User: Which part of Cmr5, the CRISPR type III-B/RAMP module-associated protein from Lentisphaerota, does this antibody Fv cover? These are the sequences I'm starting from.

Target, Cmr5: MNLEQIRAHNALTATQNPDRRLRGEYVKKIPAMIIQNGLLGAIAFALGKKDNDYKNIFSAVLTHLSSDQIRLNLETQPEALEVFLEALAGESSAVLRAITTETLAYLNYLRRFVAKEE

Starting Fv, HC then LC: VH: EVQLQQSGAELVRPGASVKLSCTASGFTFTRSSIHWVKQRPEQGLEWIGRILPSNGDTRYAPKFQDKATITADTSSNTAYLQLSSLTSEDTAVYYCTRAKLGILPRFDYWGQGTTLTVSS VL: DIQMTQTTSSLSASLGDRVTISCRASQDVGSGVNWYQQKPDGTVKLLIYYTSELQSGVPSRFSGSGSGTDYSLTISNLEQEDIATYFCQQNYNRPLTFGGGTKLEIK

Predicted structure:
């Protein structure tokens, strides 16, 4: 599978997870939030929310970033957003940009598939 | 101070098993991944695999899938490498090393290495 | 598996020299290349990560560059303490793989 196929496959799988409901309204907001406030700011926002709607979306992102098929090969786990935020805060701009770029590319697919399932 | 303290040298016979240990201090064990690396003279470094101590998840290089078992004990901040069915090819220095969770793997702290000699 | 090749296994240089150590990946590794120093006593240190990012506490005379399949480590103003074996390593795909090492000696 090529990278676009991997992104699409992981996004579709995430929409089918019965334990983490994804809402299209919230998925649509995250790319702009990342562009305006950075990936760090977007994750911090999600961690500050009382409900899990944004956290579920970032858990799907972490699952994608952690998959063996993704060339970034990140060492993380889906429920460890606090750990991930802490790690990103200590990273160079180059590494942070690479992770941000892949996150945005994945979210383009996730956005489309969540909208279809609603 | 970050430290990874490895167990002492081992001399074992072919066919046996051995369990090497790596005890961490100076950092949060459950916020890291612990990796094992094999070094033979003239052969360079080979990545064996790693464990996420927080949940016990493991990944192995295909070459070591049936040779190595990596475990961790969070109560003692210790990771273990068990090697089975030992042969002379397993004679090497074994390093444990860490990477922080949530970032691209880079090994910023290494143990001192444990020499394993497999001899008949 | 991605093979990392350091064709120069041994290198001699004089104090004060500028030394470049090369590493080639068997496929594009997306700049996911780290460099390690192993001293004669076996001590291993991370020098450079993500091709060119200097690890905290590492002297600025160490630098990294490259892209695609071709990467290098440069040591400017070589010092006695730089006697070591240097390994490149890709972290782009599992299994993580290392180059064969380049042993640096002072004339």
């Amino acid at each position: 599978m090529n990278l676009e196929q991997i992104r699409a496959h992981n996004a579709l799988t995430a929409t089918q997870n019965p334990d983490r409901r994804l809402r299209g309204e919230y998925v649509k907001k995250i790319p702009a939030m990342i562009i305006q406030n950075g990936l760090l700011g977007a994750i911090a926002f999600a961690l500050g929310k009382k409900d899990n709607d944004y956290k579920n979306i970032f858990s799907a992102v972490l699952t994608h970033l952690s998959s063996d098929q993704i060339r970034l090969n990140l060492e993380t786990q889906p429920e460890a957003l606090e750990v991930f935020l802490e790690a990103l805060a200590g990273e160079s701009s180059a590494v942070l940009r690479a992770i941000t770029t892949e996150t945005l590319a994945y979210l383009n697919y996730l956005r489309r598939f969540v909208a279809k399932e609603e | 101070e970050v430290q990874l303290q490895q167990s002492g040298a081992e001399l074992v016979r072919p066919g046996a098993s051995v369990k090497l240990s790596c005890t961490a201090s100076g950092f949060t064990f459950t916020r890291s991944s612990i990796h094992w690396v094999k070094q033979r003279p003239e052969q360079g470094l080979e990545w064996i695999g790693r464990i996420l101590p927080s949940n016990g998840d493991t990944r192995y290089a295909p070459k070591f899938q049936d040779k190595a078992t990596i475990t961790a004990d969070t109560s003692s901040n210790t990771a273990y490498l068990q090697l089975s069915s030992l042969t002379s090819e397993d004679t090497a220095v074994y390093y444990c090393t860490r990477a922080k969770l949530g970032i691209l793997p880079r090994f910023d702290y290494w143990g001192q290495g444990t020499t394993l000699t497999v001899s008949s | 598996d991605i093979q990392m090749t350091q064709t120069t296994s041994s290198l001699s240089a004089s104090l004060g020299d500028r030394v470049t150590i090369s590493c080639r990946a068997s496929q594009d590794v997306g700049s996911g290349v780290n460099w390690y120093q192993q001293k004669p006593d076996g001590t291993v240190k991370l020098l450079i990560y993500y091709t060119s990012e200097l690890q905290s506490g590492v002297p600025s005379r160490f630098s990294g560059s490259g892209s695609g399949t071709d990467y290098s480590l440069t040591i400017s103003n070589l010092e006695q303490e730089d006697i070591a074996t240097y390994f490149c390593q890709q972290n782009y795909n599992r299994p993580l793989t290392f180059g064969g090492g380049t042993k640096l000696e002072i004339k």

Reply: It covers a loop running from D68 to E79, plus one face of the helices that follow, from V83 to A98. The surface is mixed. D68, E75, E86 and E91 are acidic, while L72, L74, V83, V95 and A98 offer greasy contact. HC reaches E75 from several positions: R50 forms a salt bridge with it, and G102 and I103 pair with it backbone to backbone. HC R31 and R106 form salt bridges with target E86 and E91. LC sits over R71, N73 and the A94/V95 stretch. Binder numbering is sequential along each chain. Everything here is computed, not measured: the structures are predicted, and each binding change reflects how a prediction model rates that variant's interface.

User: Start with LC Y50W, in CDR-L2. What does Y50 do, and what happens in the mutant?

Reply: Y50 rests against target A94 and V95. With the substitution, computed binding goes up sharply, so Y50W joins the parent. W50 keeps both contacts and adds L72 and A98. The likely reason is size: the larger aromatic side chain covers more of this hydrophobic patch.

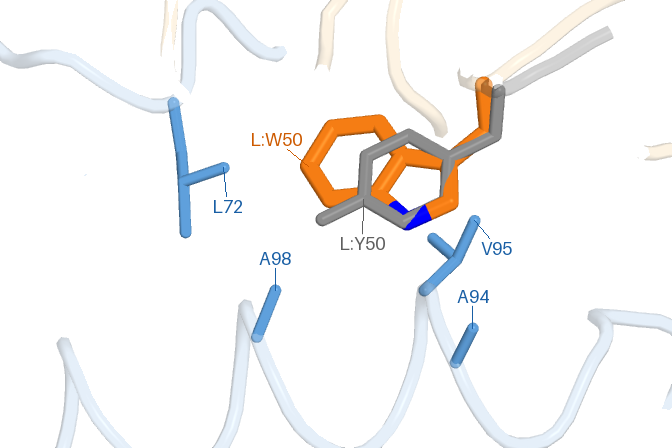
LC Y50W beside target L72, A94, V95 and A98, with the old side chain in gray, the new one in orange and the target in blue. Throughout, dashed lines are the polar contacts of just the one model drawn; the text follows the consensus of the predictions, so the two can differ.

User: On that parent, take HC L52T in CDR-H2 together with HC L101M in CDR-H3.

Reply: L52 only grazes target E75 and Q77, while L101 lies against E75. Computed binding goes down sharply in this double mutant, and the parent stays. T52 keeps just a slight contact with Q77, and M101 shifts to T76 and Q77. Both positions lose E75, which may contribute, but the pair can't be split into separate effects.

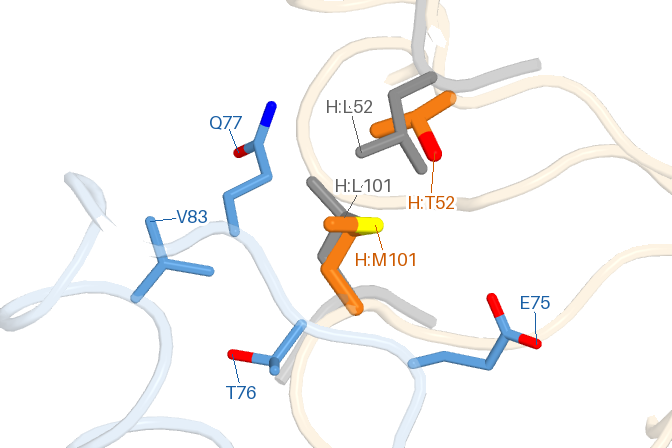
HC L52T and L101M near target E75, T76, Q77 and V83.

User: Next, two CDR-H3 substitutions together: HC I103S and HC P105I.

Reply: I103 pairs with the E75 backbone and touches A87 and E91; P105 leans on E75. Computed binding goes up, and both substitutions enter the parent. S103 makes only light contacts, whereas I105 pairs backbone to backbone with target N73 and reaches N73, L74 and E75. The new contacts at 105 plausibly outweigh those lost at 103, though this mutant alone doesn't separate the two.

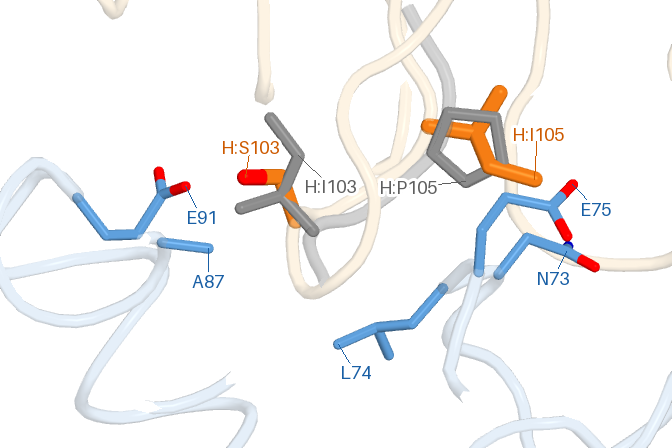
HC I103S and P105I with target N73, L74, E75, A87 and E91.

User: What about HC R106G in CDR-H3 with LC R94L in CDR-L3?

Reply: HC R106 forms a salt bridge with target E91. LC R94 forms salt bridges with D68 and E75, and also hydrogen-bonds around S66, D68 and Q69. Computed binding goes down sharply, so the parent is unchanged. The mutant's interface isn't predicted reliably enough to list new contacts. Removing two positive charges from an acidic surface is a likely cause, but the shares of G106 and L94 remain unknown.

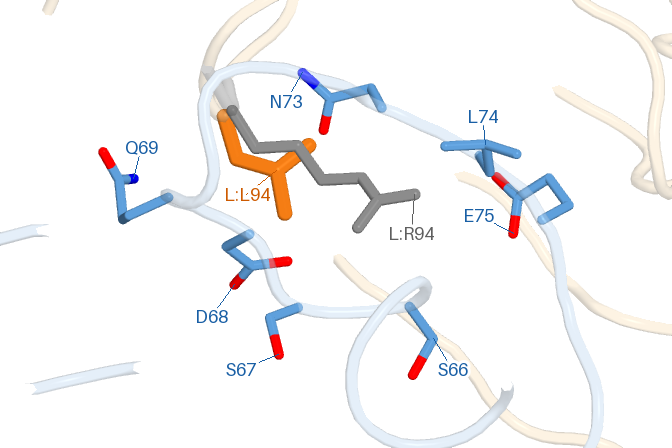
LC R94L, from the mutant that also carries HC R106G, laid onto the earlier design's pose near target S66, S67, D68, Q69, N73, L74 and E75.

User: Then the same LC position alone: R94N.

Reply: The parent's R94 has the salt bridges and hydrogen bonds just described. Computed binding is about level, and the parent keeps R94. N94 gives up the charge pairing but retains its backbone pairing with D68 and hydrogen-bonds to D68 and N73. Polar contacts probably compensate for the lost charge, even though HC R59 also loses its salt bridge with D68.

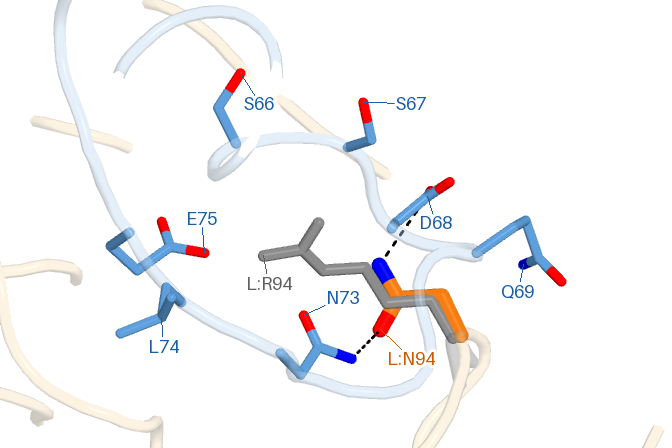
LC R94N near target S66, S67, D68, Q69, N73, L74 and E75.

User: Now HC S54Y, in CDR-H2.

Reply: S54 hydrogen-bonds to target Q77. Computed binding goes up with the substitution, and Y54 joins the parent. The hydrogen bond gives way to broader contact between Y54 and Q77. A larger aromatic side chain probably covers Q77 better, although a few neighboring HC contacts disappear.

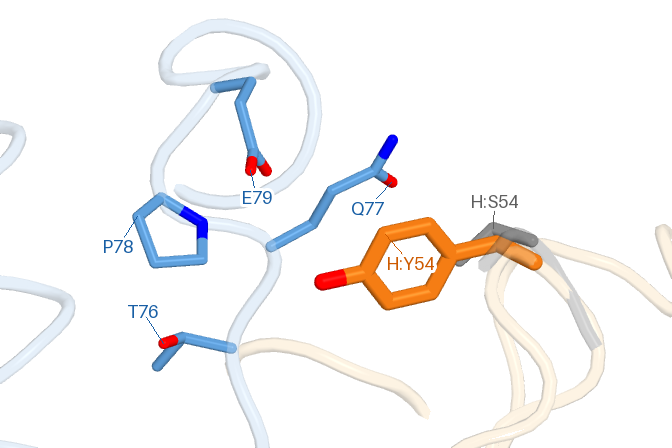
HC S54Y against target T76, Q77, P78 and E79.

User: With Y54 in place, try HC S33L in CDR-H1 plus HC L52Y in CDR-H2.

Reply: S33 has slight contact with target E75, and L52 rests on E75. This double mutant takes computed binding down, leaving the parent as it was. L33 now sits against E75, while Y52 moves to Q77 and Y54 loses its own contact there. Crowding among larger side chains is a possible reason, but neither substitution is tested alone.

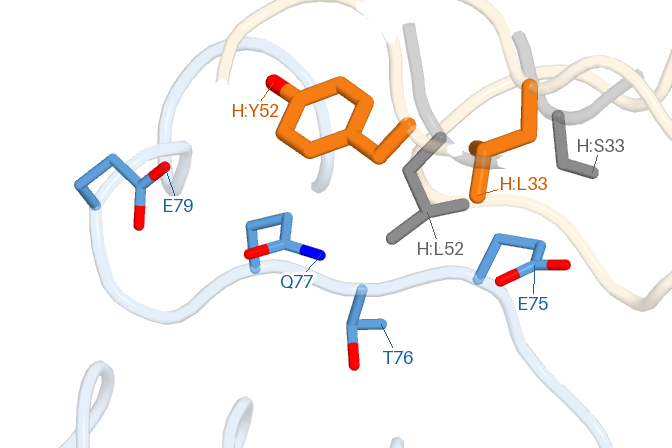
HC S33L and L52Y with target E75, T76, Q77 and E79.

User: How about HC G102A in CDR-H3 with LC Y49K, a framework position?

Reply: G102 pairs backbone to backbone with target E75, and Y49 touches V95. Computed binding goes down sharply; the parent holds. No dependable new contacts are predicted. K49 would put a charge where an aromatic ring met a hydrophobic residue, a plausible cost, but A102 may matter as much or more.

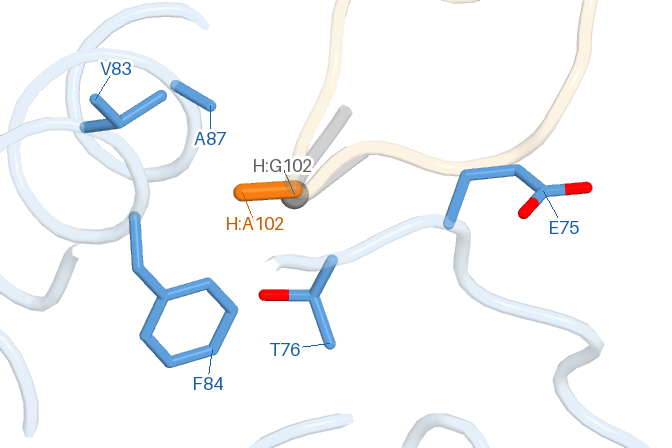
HC G102A, from the mutant that also carries LC Y49K, near target E75, T76, V83, F84 and A87.

User: And HC R31K in CDR-H1 with LC R94H in CDR-L3?

Reply: R31 touches target V83 and forms a salt bridge with E86; R94 forms salt bridges with D68 and E75. Computed binding goes up, so both substitutions carry forward. K31 preserves both of R31's contacts, as its positive charge allows. H94 lies against D68 and hydrogen-bonds to it through backbone and side chain. Elsewhere, HC S33 and Y54 gain hydrogen bonds to E75 and E79. The gain belongs to the pair, not demonstrably to either member.

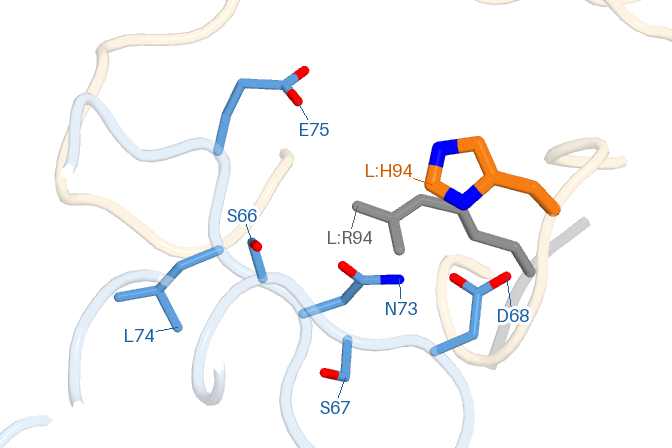
LC R94H, from the mutant that also carries HC R31K, near target S66, S67, D68, N73, L74 and E75.

User: Go back to HC position 106, this time R106Y alone.

Reply: R106 still holds its salt bridge with target E91. Computed binding goes down, and R106 stays in the parent. Y106 makes only faint contact with E91. The probable reason is charge: neutral tyrosine cannot replace that salt bridge.

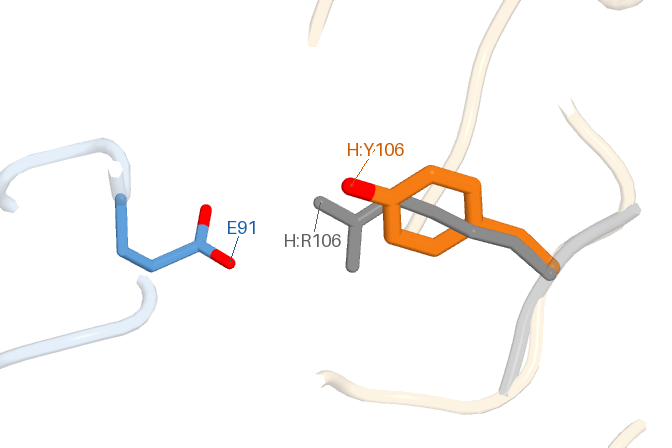
HC R106Y facing target E91.

User: LC N91D, in CDR-L3?

Reply: N91 hydrogen-bonds to target N73 through its backbone. The mutant's computed binding goes down, so the parent keeps N91. Yet D91 retains that same bond, and W50 even gains one to the backbone of R71. HC Y54 loses its hydrogen bond to E79, but the contacts don't clearly explain the drop.

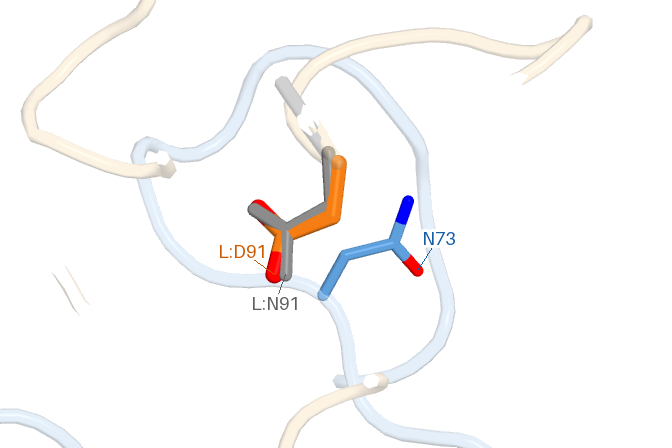
LC N91D beside target N73.

User: Now LC W50F and LC N93D together.

Reply: W50 covers target L72, V95 and A98; N93 touches D68 and Q69 and hydrogen-bonds to Q69. Computed binding goes down sharply, and neither substitution is kept. F50 still meets A94, V95 and A98 but loses L72, while D93 gains a salt bridge with R71. The smaller ring at 50 may cost coverage, but the effects of the two substitutions can't be separated.

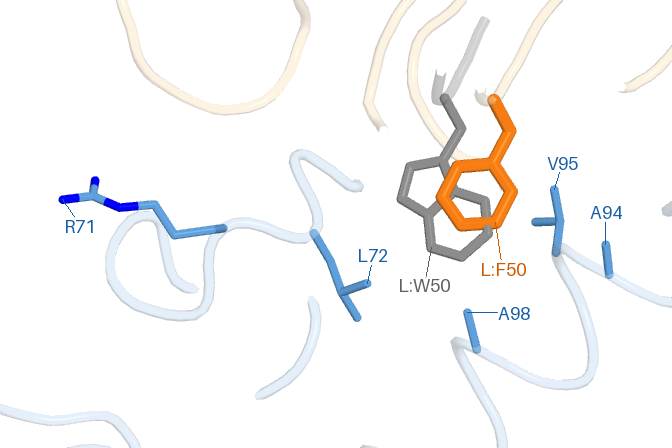
LC W50F, from the mutant that also carries LC N93D, near target R71, L72, A94, V95 and A98.

User: HC S103T?

Reply: S103 pairs backbone to backbone with target E75. Computed binding barely moves, and the parent retains S103. T103 swaps that pairing for contact with A87 and a hydrogen bond to E91. Both residues are small and carry a hydroxyl, which may be why the exchange is tolerated.

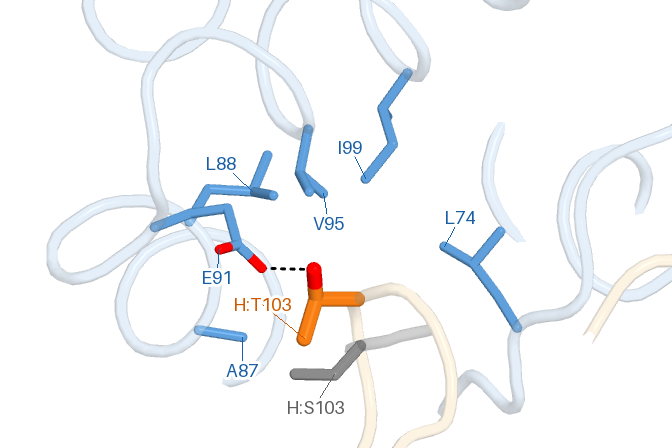
HC S103T near target L74, A87, L88, E91, V95 and I99.

User: And HC I105P, at a position already changed once?

Reply: I105 pairs with the target N73 backbone and covers N73, L74 and E75. Computed binding goes down sharply, so I105 remains. P105 touches only N73. Losing the backbone pairing and much of the hydrophobic contact is the likely cause.

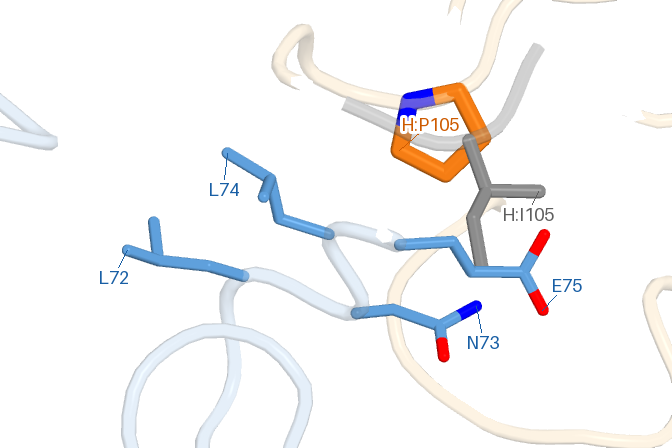
HC I105P beside target L72, N73, L74 and E75.

User: So which design comes out best overall?

Reply: The parent that emerges from the HC R31K and LC R94H mutant. Relative to the start it carries HC R31K, S54Y, I103S and P105I, and LC Y50W and R94H. Its computed binding is far above the starting Fv's.

Final Fv, HC then LC: VH: EVQLQQSGAELVRPGASVKLSCTASGFTFTKSSIHWVKQRPEQGLEWIGRILPYNGDTRYAPKFQDKATITADTSSNTAYLQLSSLTSEDTAVYYCTRAKLGSLIRFDYWGQGTTLTVSS VL: DIQMTQTTSSLSASLGDRVTISCRASQDVGSGVNWYQQKPDGTVKLLIYWTSELQSGVPSRFSGSGSGTDYSLTISNLEQEDIATYFCQQNYNHPLTFGGGTKLEIK

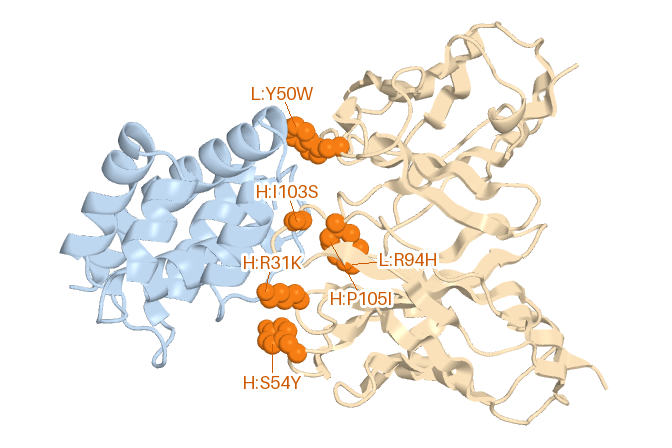
The whole final complex, with the target in pale blue, the binder in pale orange and the changed side chains as orange spheres.

User: What does this target want from a binder?

Reply: The predictions favor a broad aromatic at LC 50, over target L72, V95 and A98. W beats Y there; F also falls, though only alongside N93D. At HC 105 they favor isoleucine, which joins backbone pairing with N73 to hydrophobic contact, and they disfavor a return to proline. HC 54 favors tyrosine over serine, against Q77 and E79.

Charge matters too. Arginine at HC 106 suits E91, and a basic residue at HC 31 suits E86, with R and K making the same contacts. LC 94 looks more flexible near D68: R and N score alike, and H is accepted alongside R31K. Leucine there fails, but only in company with R106G.

HC 103 accepts S or T, and LC 91 favors N over D. Caution is sensible at HC 33, 52, 101 and 102 and at LC 49 and 93, where every tested change lowers computed binding, but always as part of a pair. Above all, the predictions favor keeping the contacts with E75 and avoiding the loss of positive charge opposite E91.